We started with a 66-residue minibinder, three helices set against the lipid/polyisoprenoid-binding YceI-like domain-containing protein from Christiangramia. Every complex we will look at was modeled, and every binding outcome was predicted from those models rather than measured.

The target sequence: MKKFSLLLLLSIILMSCDKSDDATGIKESVEFIVHENSALKISENDFGTFVEVVDGDKLVFEYTFSKASDPEVADSGLDQYLYFELAANTADFQLTTNDFDVSNTYLRHSCFCPVTDFRRATSGEITAQKIGNLKWNISFEVAADYTINEGEEEFSGSIKFQNSGIFQPQ

The starting binder: MILFIRLFRLYFDLQREYYKAKREGGKNEEIVKALKEILEEIEALLKKDYRDYRRRFLRYYYYYHQ

The two are predicted to dock like this:
Amino acid sequence: MKKFSLLLLLSIILMSCDKSDDATGIKESVEFIVHENSALKISENDFGTFVEVVDGDKLVFEYTFSKASDPEVADSGLDQYLYFELAANTADFQLTTNDFDVSNTYLRHSCFCPVTDFRRATSGEITAQKIGNLKWNISFEVAADYTINEGEEEFSGSIKFQNSGIFQPQ
Amino acid sequence: MILFIRLFRLYFDLQREYYKAKREGGKNEEIVKALKEILEEIEALLKKDYRDYRRRFLRYYYYYHQ
């Protein structure tokens, strides 16, 4: 009963996650989105940290990247997410490591990897020029260092990624 | 432990879809309810063996990626 229910759930949900196929082979997608009248809500449970975009009085910037698994390499897919929030009247900006607490800068790097939940960025830089109404040209390089303690064992590493693009409303 | 990692990644992906549906959402109440129920079932499965599988995966990962 539970095993059948799990298999059914996995089948249904995987079918609803659509990644476009480009003629060039491995499927990729990227989005650079700004949300008006929004805020970030950070929460945790026993499994990790979650980031939610909610109603608020700020600008929320959202980066998503998805790369499907290479058919010849199992579990080689990669997803990346970056979220941060700034005041509604923001124009050009530069955020560095010391700004990431106030801007709620969170990242997620999902792969066949030790860490797959959201984490506060521990270092990096986000640089942006406002190029129109609700339109920013943004470059970023962000990292999150982590340490995992399981029993007597300690595992550490770093998640780092970079990209650039034009953030605008959907 | 491949199935654990796939389920764990799926859990976070579905949480994000749940948030998106909830936000777009008074128009998608049935989808929001379905996602919430699925997330609760996944949480129940993860809680059963989570720490053991995570520990085994970390040992595997760091052994082969040092």
């Amino acid at each position: 009963m539970k095993k059948f229910s799990l298999l059914l759930l996995l089948s249904i949900i995987l079918m609803s996650c659509d990644k476009s196929d480009d003629a060039t082979g491995i499927k990729e997608s990227v989005e650079f989105i700004v949300h008006e009248n929004s805020a970030l809500k950070i929460s945790e449970n026993d499994f990790g940290t979650f980031v939610e975009v909610v109603d608020g009085d700020k600008l929320v910037f959202e980066y998503t990247f998805s790369k499907a698994s290479d058919p010849e390499v199992a579990d080689s897919g990669l997803d990346q997410y970056l979220y941060f929030e700034l005041a509604a009247n923001t124009a050009d900006f530069q955020l560095t490591t010391n700004d990431f607490d106030v801007s709620n800068t969170y990242l997620r790097h999902s792969c066949f990897c030790p860490v797959t939940d959201f984490r506060r960025a521990t270092s990096g830089e986000i640089t942006a020029q406002k190029i129109g109404n609700l339109k920013w040209n943004i470059s970023f390089e962000v990292a999150a260092d982590y340490t995992i303690n399981e029993g007597e064992e300690e595992f550490s590493g770093s998640i780092k990624f970079q990209n650039s693009g034009i953030f605008q409303p959907q | 432990m491949i199935l654990f990692i796939r389920l764990f990644r799926l859990y976070f992906d579905l949480q994000r879809e749940y948030y998106k549906a909830k936000r777009e959402g008074g128009k998608n109440e049935e989808i929001v309810k379905a996602l919430k129920e699925i997330l609760e079932e996944i949480e129940a499965l993860l809680k059963k063996d989570y720490r053991d599988y995570r520990r085994r995966f970390l040992r595997y990962y760091y052994y082969y990626h040092q």

The binder's first helix lay across the target's strands, with Y11, F12 and Y19 gathered around target F50, and arginines 6, 9, 16 and 23 paired with target acids. The second helix touched the target's loop residue F47. The third covered the target loop from F112 to P114 and reached the strand residues I148 and F155. This design was the first incumbent, the best so far, and each trial made substitutions in whichever design held that place.

## Trial 1

The first trial combined R9F, L10K, Q15V and Y62K. Binder R9 had formed a salt bridge with target D79 and hydrogen bonds with S110. L10 had touched target I13, Q15 target F50, and Y62 target P114, Y146, F155 and S156.

Predicted affinity was lower. F9 lay against target F112 and T116 without the arginine's polar bonds, K10 made little contact, and V15 stayed on target F50. K62 paired with target E153 but left P114. The missing bonds and ring packing may have outweighed that new pair.

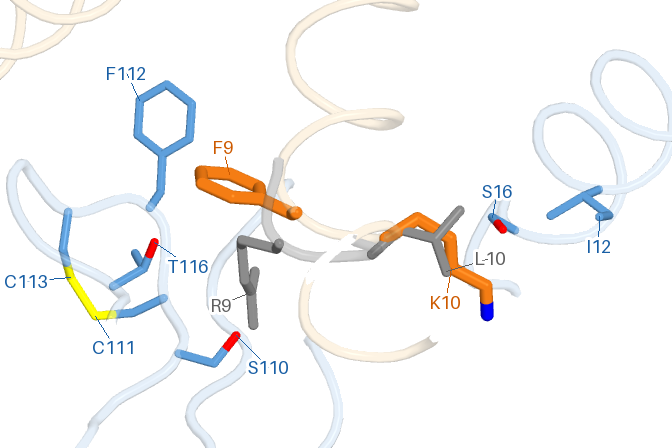
R9F and L10K near target I12, S110, F112 and T116, with old side chains gray, new ones orange and target residues blue. Dashes in these pictures mark polar contacts in a single prediction; the text counts only contacts that most of the models share.

## Trial 2

Next came L10Y, F12V, L58V and Y62W. Beyond the positions we just met, binder F12 had sat among target G48, F50, R108 and D117, and L58 against target P114, I148 and F155.

The result was a large predicted loss. The binder could not be placed reliably, so no contacts explained it, though shrinking two well-packed side chains was a possible cause.

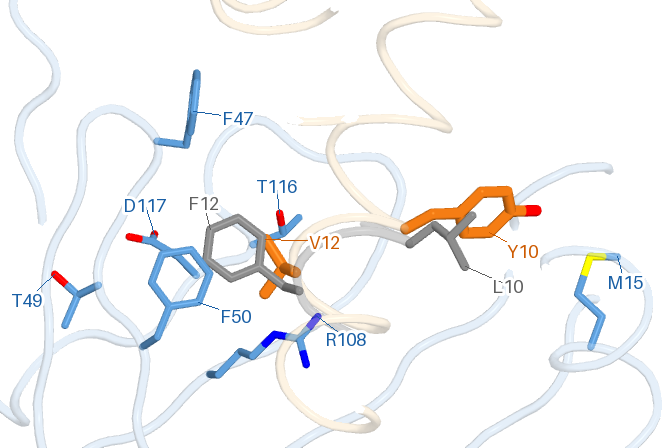
F12V and L10Y, with target M15, F47, F50 and R108.

## Trial 3

Here F8H accompanied R9F. Binder F8 had rested on target F47, while R9 bonded to target D79 and S110.

Computed binding went down sharply. H8 made a hydrogen bond to the backbone of target F47, but F9 only grazed its neighbors. Phenylalanine lacks arginine's charge and hydrogen-bond donors, which probably contributed.

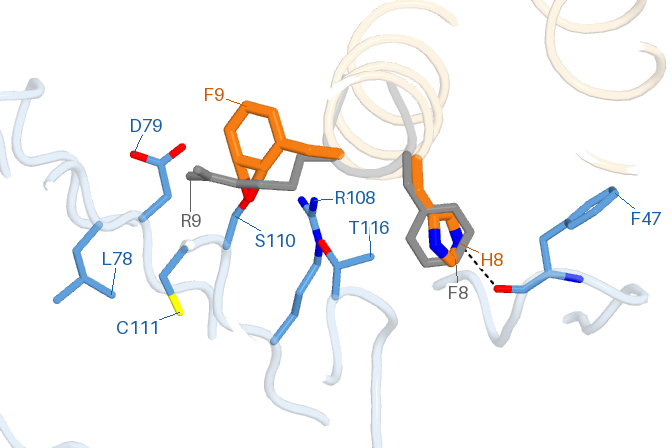
R9F and F8H beside target F47, D79, S110 and T116.

## Trial 4

This trial made I2E, I5M, R9H and E43R. Binder I2 had brushed target D75 and F112, I5 had leaned on target F112, R9 had held its polar bonds, and E43 had touched target F47.

By the score, the variant was far inferior. No dependable pose emerged, leaving the cause open, although R9 had again been replaced.

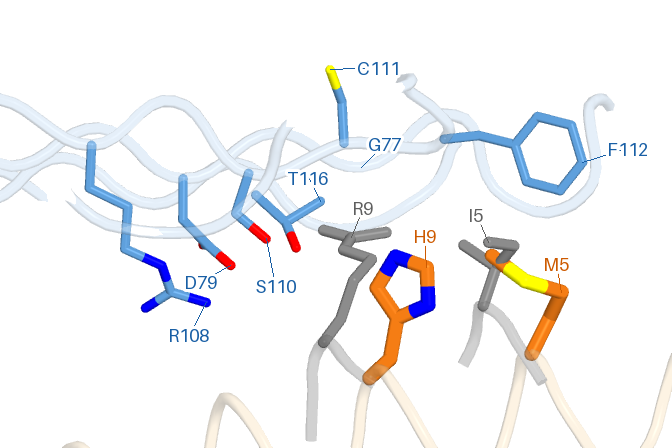
R9H and I5M, laid onto the earlier design's pose, near target D79, S110 and F112.

## Trial 5

Now consider F8L with H65Y. Binder F8 had contacted target F47, while H65, at the end of the third helix, had no stable partner.

The pair brought a predicted gain. Y65 settled against target F112, as did binder Y61, while L8 only skimmed target F47 and T116. Extra aromatic packing around the target's loop was the likely benefit, but neither substitution was tried alone. Both were carried forward in the new incumbent.

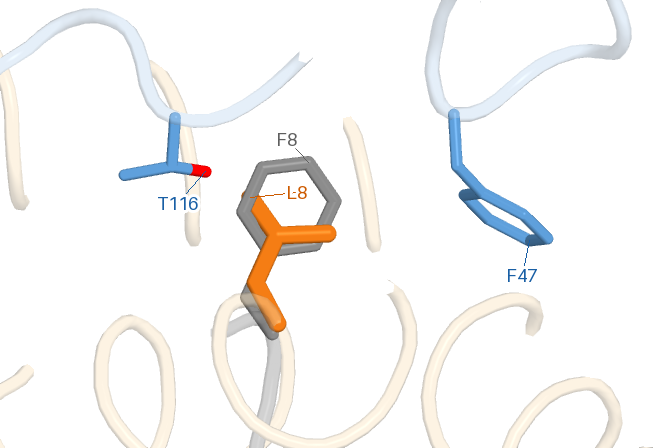
F8L next to target F47 and T116.

## Trial 6

The substitutions were D13T, Y19D, L58R and R59Q. Binder D13 and R59 had formed salt bridges with target R108 and E153, respectively. Y19 had covered target F50 through E52, and L58 the target's P114, I148 and F155 patch.

Predicted affinity was much lower. T13 had no steady partner, and Q59 hydrogen-bonded to target E153. D19 paired with target R108, suggesting a shifted binder, and R58 with target E150. Those new salt bridges apparently could not repay the contacts given up.

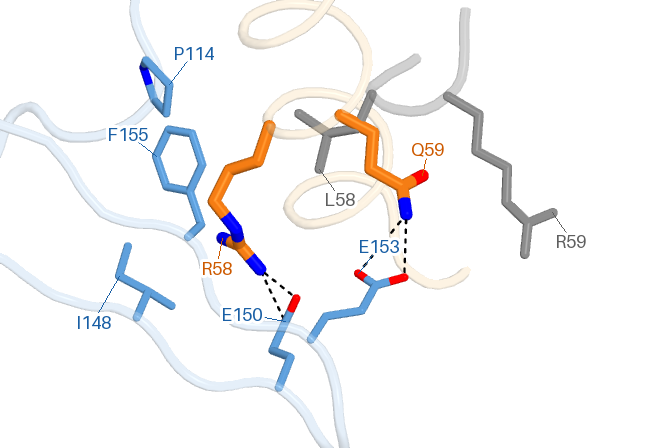
L58R and R59Q near target I148, E150, E153 and F155, with the old binder laid onto the new pose.

## Trial 7

I5H and Q15Y put two rings on the first helix, where I5 had touched target F112 and Q15 target F50.

Computed binding was essentially unchanged, and the incumbent stayed. Y15 remained on target F50, while H5 lightly touched the target loop around F112. Neither found a substantial new partner, perhaps explaining the tie.

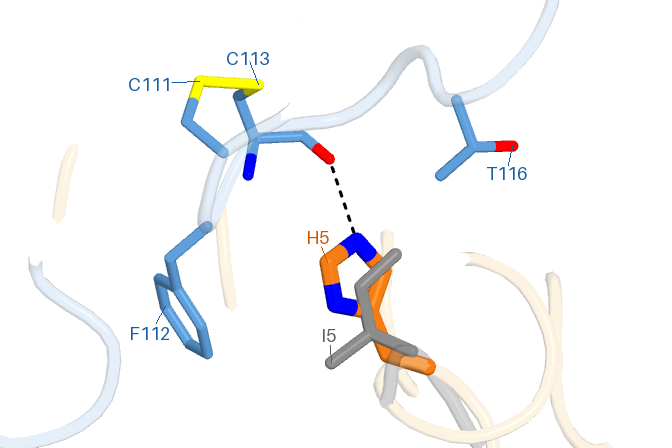
I5H beside target C111, F112, C113 and T116.

## Trial 8

Y11H, F12W, D13L and L46R came together. Binder Y11, F12 and L46 had all surrounded target F47. Y11 had also hydrogen-bonded to target N45, and D13 had paired with target R108.

A large predicted loss followed, with no trustworthy placement of the binder. Disturbing three neighbors of target F47 at once may have been responsible, but there were no contacts to check.

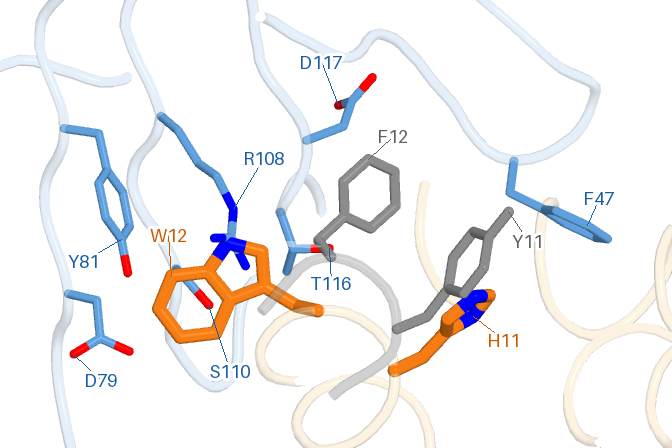
F12W and Y11H, laid onto the earlier design's pose, with target F47, R108, T116 and D117.

## Trial 9

Y11V and Y19K replaced two binder tyrosines flanking target F50. Y11 had also reached target N45 and F47, and Y19 target V51 and E52.

This design was inferior by the score. V11 retained only target F50. K19 formed a salt bridge with target E52, but binder K22 lost its own to that residue. The design seemed to have surrendered aromatic packing just to exchange one ion pair for another.

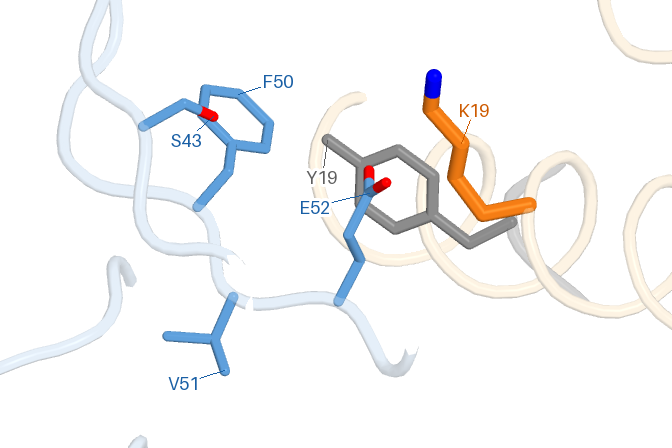
Y19K near target F50, V51 and E52.

## Trial 10

Then came I5Y and Y62L. Binder I5 had touched target F112, while Y62 had spanned target P114, F155 and S156, with hydrogen bonds to Y146 and the S156 backbone.

Computed binding went down. Y5 gained hydrogen bonds to the backbone of target C111 and F112, but L62 kept only target F155. The cost of losing the ring at position 62 plausibly exceeded any benefit at position 5.

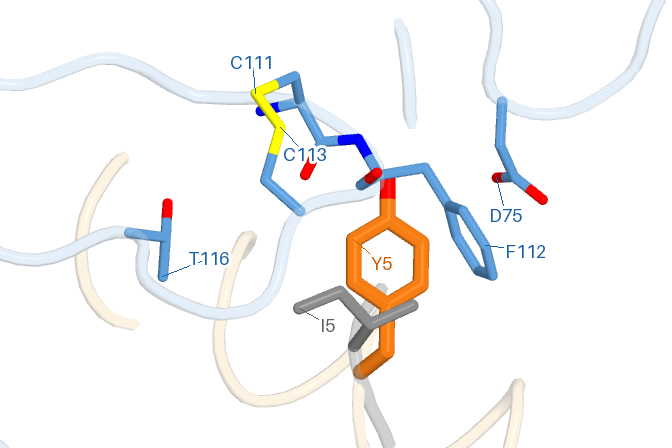
I5Y with target D75, C111 and F112.

## Trial 11

This set comprised F12E, Y50N, Y60M and Q66N. Binder F12 had sat between target F50 and D117, Y50 on target F47, and Y60 on target F112. Q66 had no lasting contact.

Predicted affinity was far lower. E12 bonded to target R108 and T116 but left F50, and N50 and M60 scarcely reached their partners. Binder Y61 and Y65 also came off target F112. Widespread loss of aromatic packing was the likely explanation.

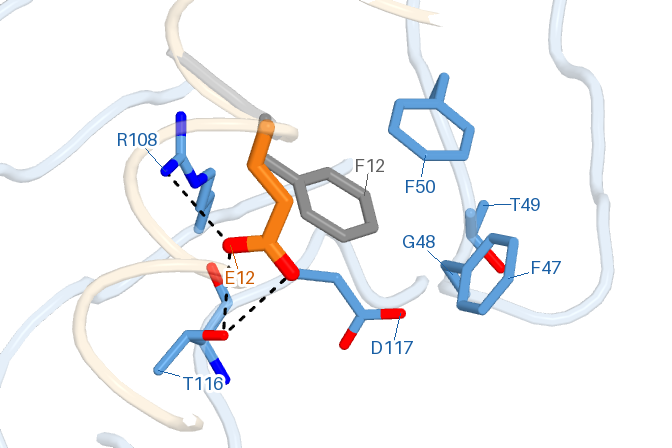
F12E among target F50, R108, T116 and D117.

## Trial 12

R9E and D13E placed glutamates a helical turn apart. Binder R9 had paired with target D79, and D13 with target R108 while also lying near that acid.

The outcome was a predicted loss. E9 made only glancing contacts, and E13 held none steadily. Reversing the charge beside target D79, and giving up the hydrogen bonds to S110, probably hurt.

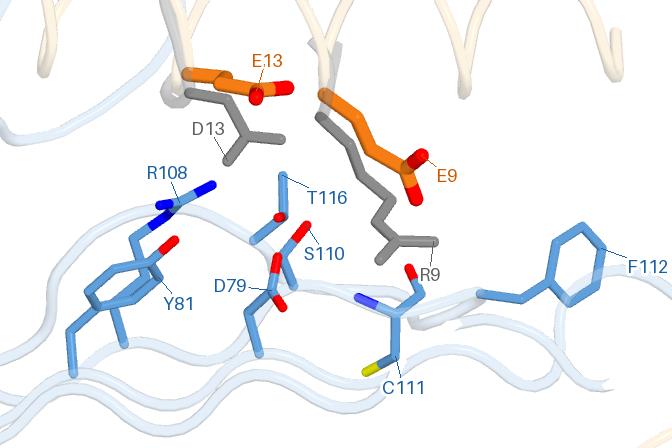
R9E and D13E near target D79, R108 and S110.

## Trial 13

Next were L8K and F12Y. Binder L8 had only brushed the target, whereas F12 had nestled among target F47, G48, F50, R108 and D117.

By the score, the pair was inferior. K8 remained peripheral. Y12 kept much of the packing and hydrogen-bonded to the backbone of target F47, but binder R9 lost its bond to the target S110 backbone. Either substitution might have nudged the helix.

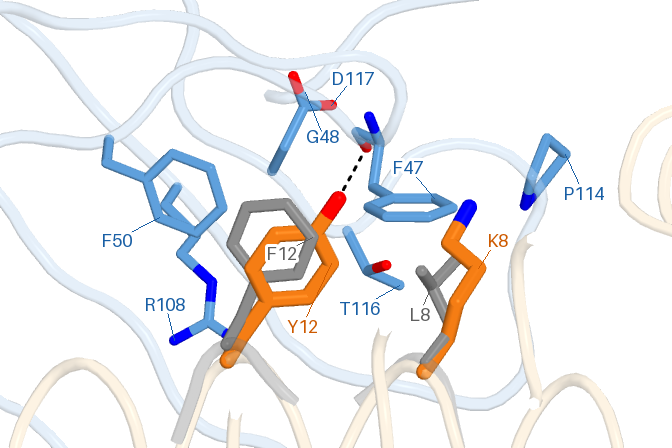
F12Y and L8K with target F47, F50, P114 and T116.

## Trial 14

F12L and L58Q altered two hydrophobic contacts: binder F12 in the site beside target F50, and L58 on target P114, I148 and F155.

Computed binding went down steeply. L12 no longer reached target F47, G48 or R108, and both Q58 and binder Y62 lost target P114. Packing seemed to have loosened under two helices at once.

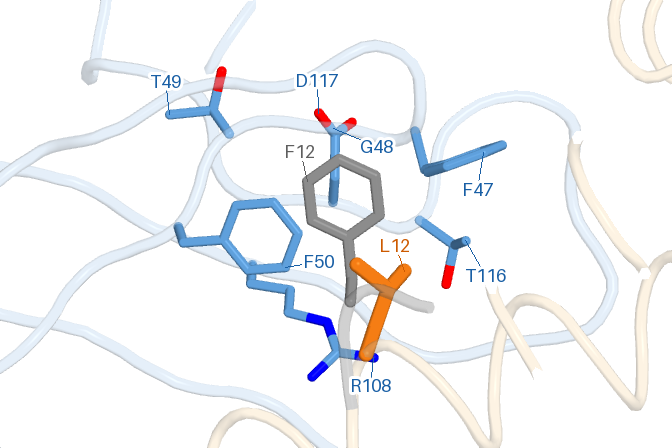
F12L among target F47, F50, R108 and D117.

## Trial 15

R54N and L58T both lay on the third helix. Binder R54 had paired with target E150, close to the like charge of target R119, and L58 had occupied its hydrophobic patch.

Predicted affinity came out lower. N54 hydrogen-bonded to target E150, and T58 kept target I148 and F155 but missed P114. The forfeited salt bridge or the shorter, more polar threonine could have accounted for it.

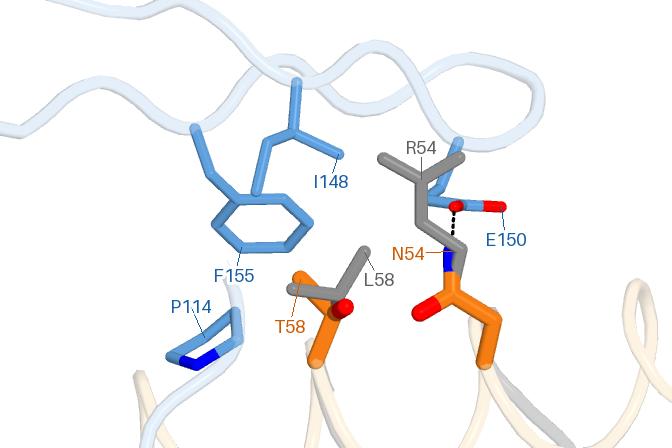
L58T and R54N beside target P114, I148, E150 and F155.

## Trial 16

D13E was paired with R16H. Binder D13 had made a salt bridge with target R108, and R16 one with target E62, while also touching Y81 and hydrogen-bonding to Y83 on the target.

There was no clear predicted gain or loss, so the incumbent remained. E13 hardly reached target R108, and H16 kept only target Y81. Both salt bridges were apparently dispensable, perhaps because pairing charges means shedding favorable contacts with water.

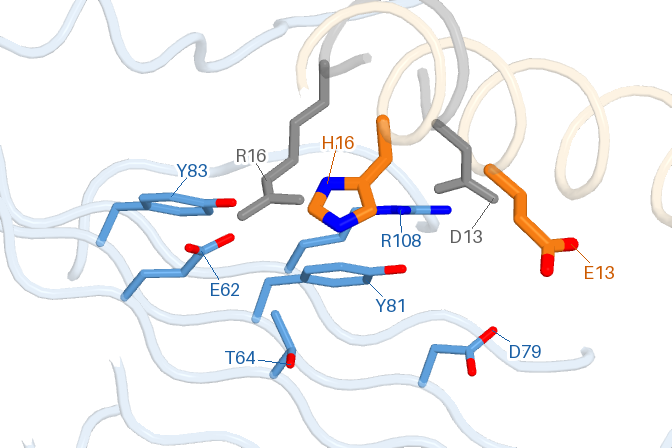
R16H and D13E near target E62, Y81, Y83 and R108.

## Trial 17

This trial combined I5H, F12H, L45I and F57W. Binder I5 had touched target F112, F12 had filled the site between target F50 and D117, and F57 had lain on target F112 and C113. L45 had no regular partner on the target.

Computed binding went up, and all four substitutions passed into the new incumbent. H12 stayed against target F50 while hydrogen-bonding to the backbones of target F47, T116 and D117 and to the T116 side chain. H5 bonded to the backbone of target C111, W57 covered target F112 and P114, and I45 stayed out of the interface.

Histidine plausibly suited position 12 by offering a compact ring that could also satisfy nearby polar groups. Still, no trial isolated it, so the credit belonged to the set.

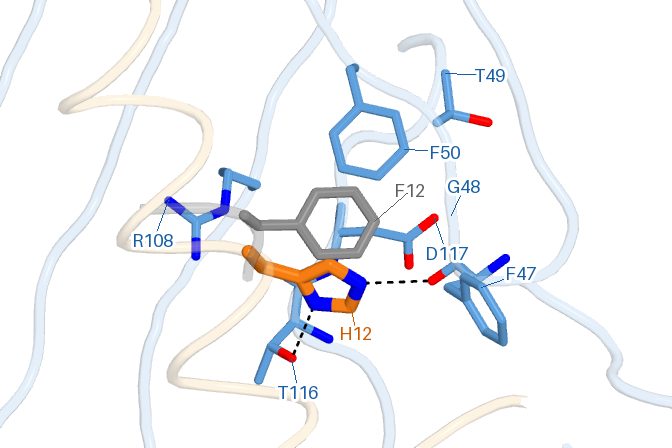
F12H among target F47, F50, T116 and D117.

## Trial 18

Y11R, D13E, L14R and L58A followed. Binder Y11 had engaged target N45, F47 and F50, D13 target R108 and S110, and L58 target P114, I148 and F155. L14 had made no consistent contact.

The predicted loss was large. The model gave no reliable pose to explain it, although the result echoed earlier trials that replaced Y11 or L58.

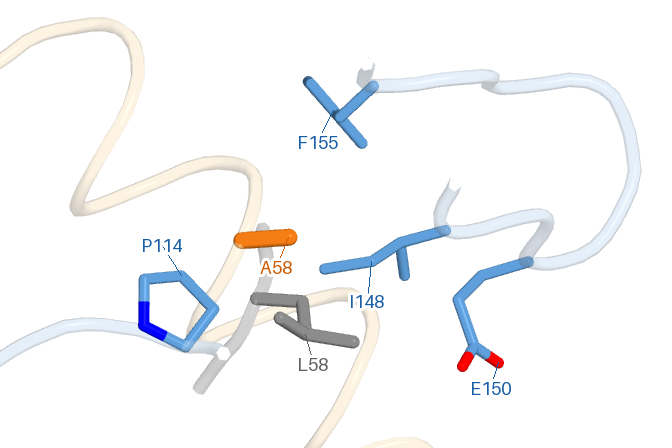
L58A with target P114, I148, E150 and F155.

## Trial 19

Here the substitutions were I2V and R16Q. Binder I2 had rested on target F112, and R16 had paired with target E62 while lying against Y81.

Predicted affinity held about level, and neither substitution was kept. V2 still touched target F112. Q16 lay against target Y81 and F118 and hydrogen-bonded to target Y83 and R108, again suggesting that position 16 did not need a charge.

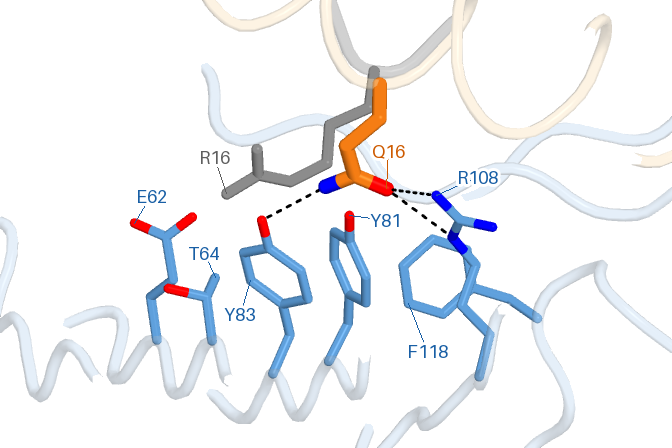
R16Q near target E62, Y81, Y83, R108 and F118.

## The final design

The best design overall came from trial 17: MILFHRLLRLYHDLQREYYKAKREGGKNEEIVKALKEILEEIEAILKKDYRDYRRRWLRYYYYYYQ

It carried F8L and H65Y from trial 5, together with I5H, F12H, L45I and F57W. It was far superior to the start by the score, and its interface was modeled with confidence.

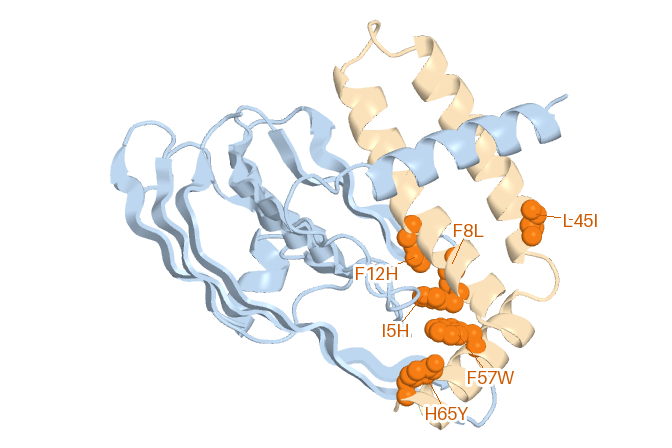
The whole final complex, with the target pale blue, the binder pale orange and side chains that differ from the start as orange spheres.

So what did this target want? Substitutions always came in groups, so each lesson is an inference. On the binder's first helix, the predictions favored arginine at 9, donating hydrogen bonds around target S110, and tyrosines at 11 and 19, flanking target F50. At 12 they favored a compact ring, with histidine adding backbone hydrogen bonds in the best design. Positions 2, 5, 15 and 16 appeared more tolerant.

On the third helix, they favored leucine at 58 and tyrosine at 62, over target P114 and F155, and aromatic side chains at 57, 61 and 65, around target F112.

The predictions argued against replacing binder R9, Y11, Y19, L58 or Y62, and against aliphatic, acidic or bulkier aromatic residues at 12. They also disfavored giving up packing for a new salt bridge. What they rewarded was keeping the target's hydrophobic side chains covered while adding hydrogen bonds to the backbone of its loops.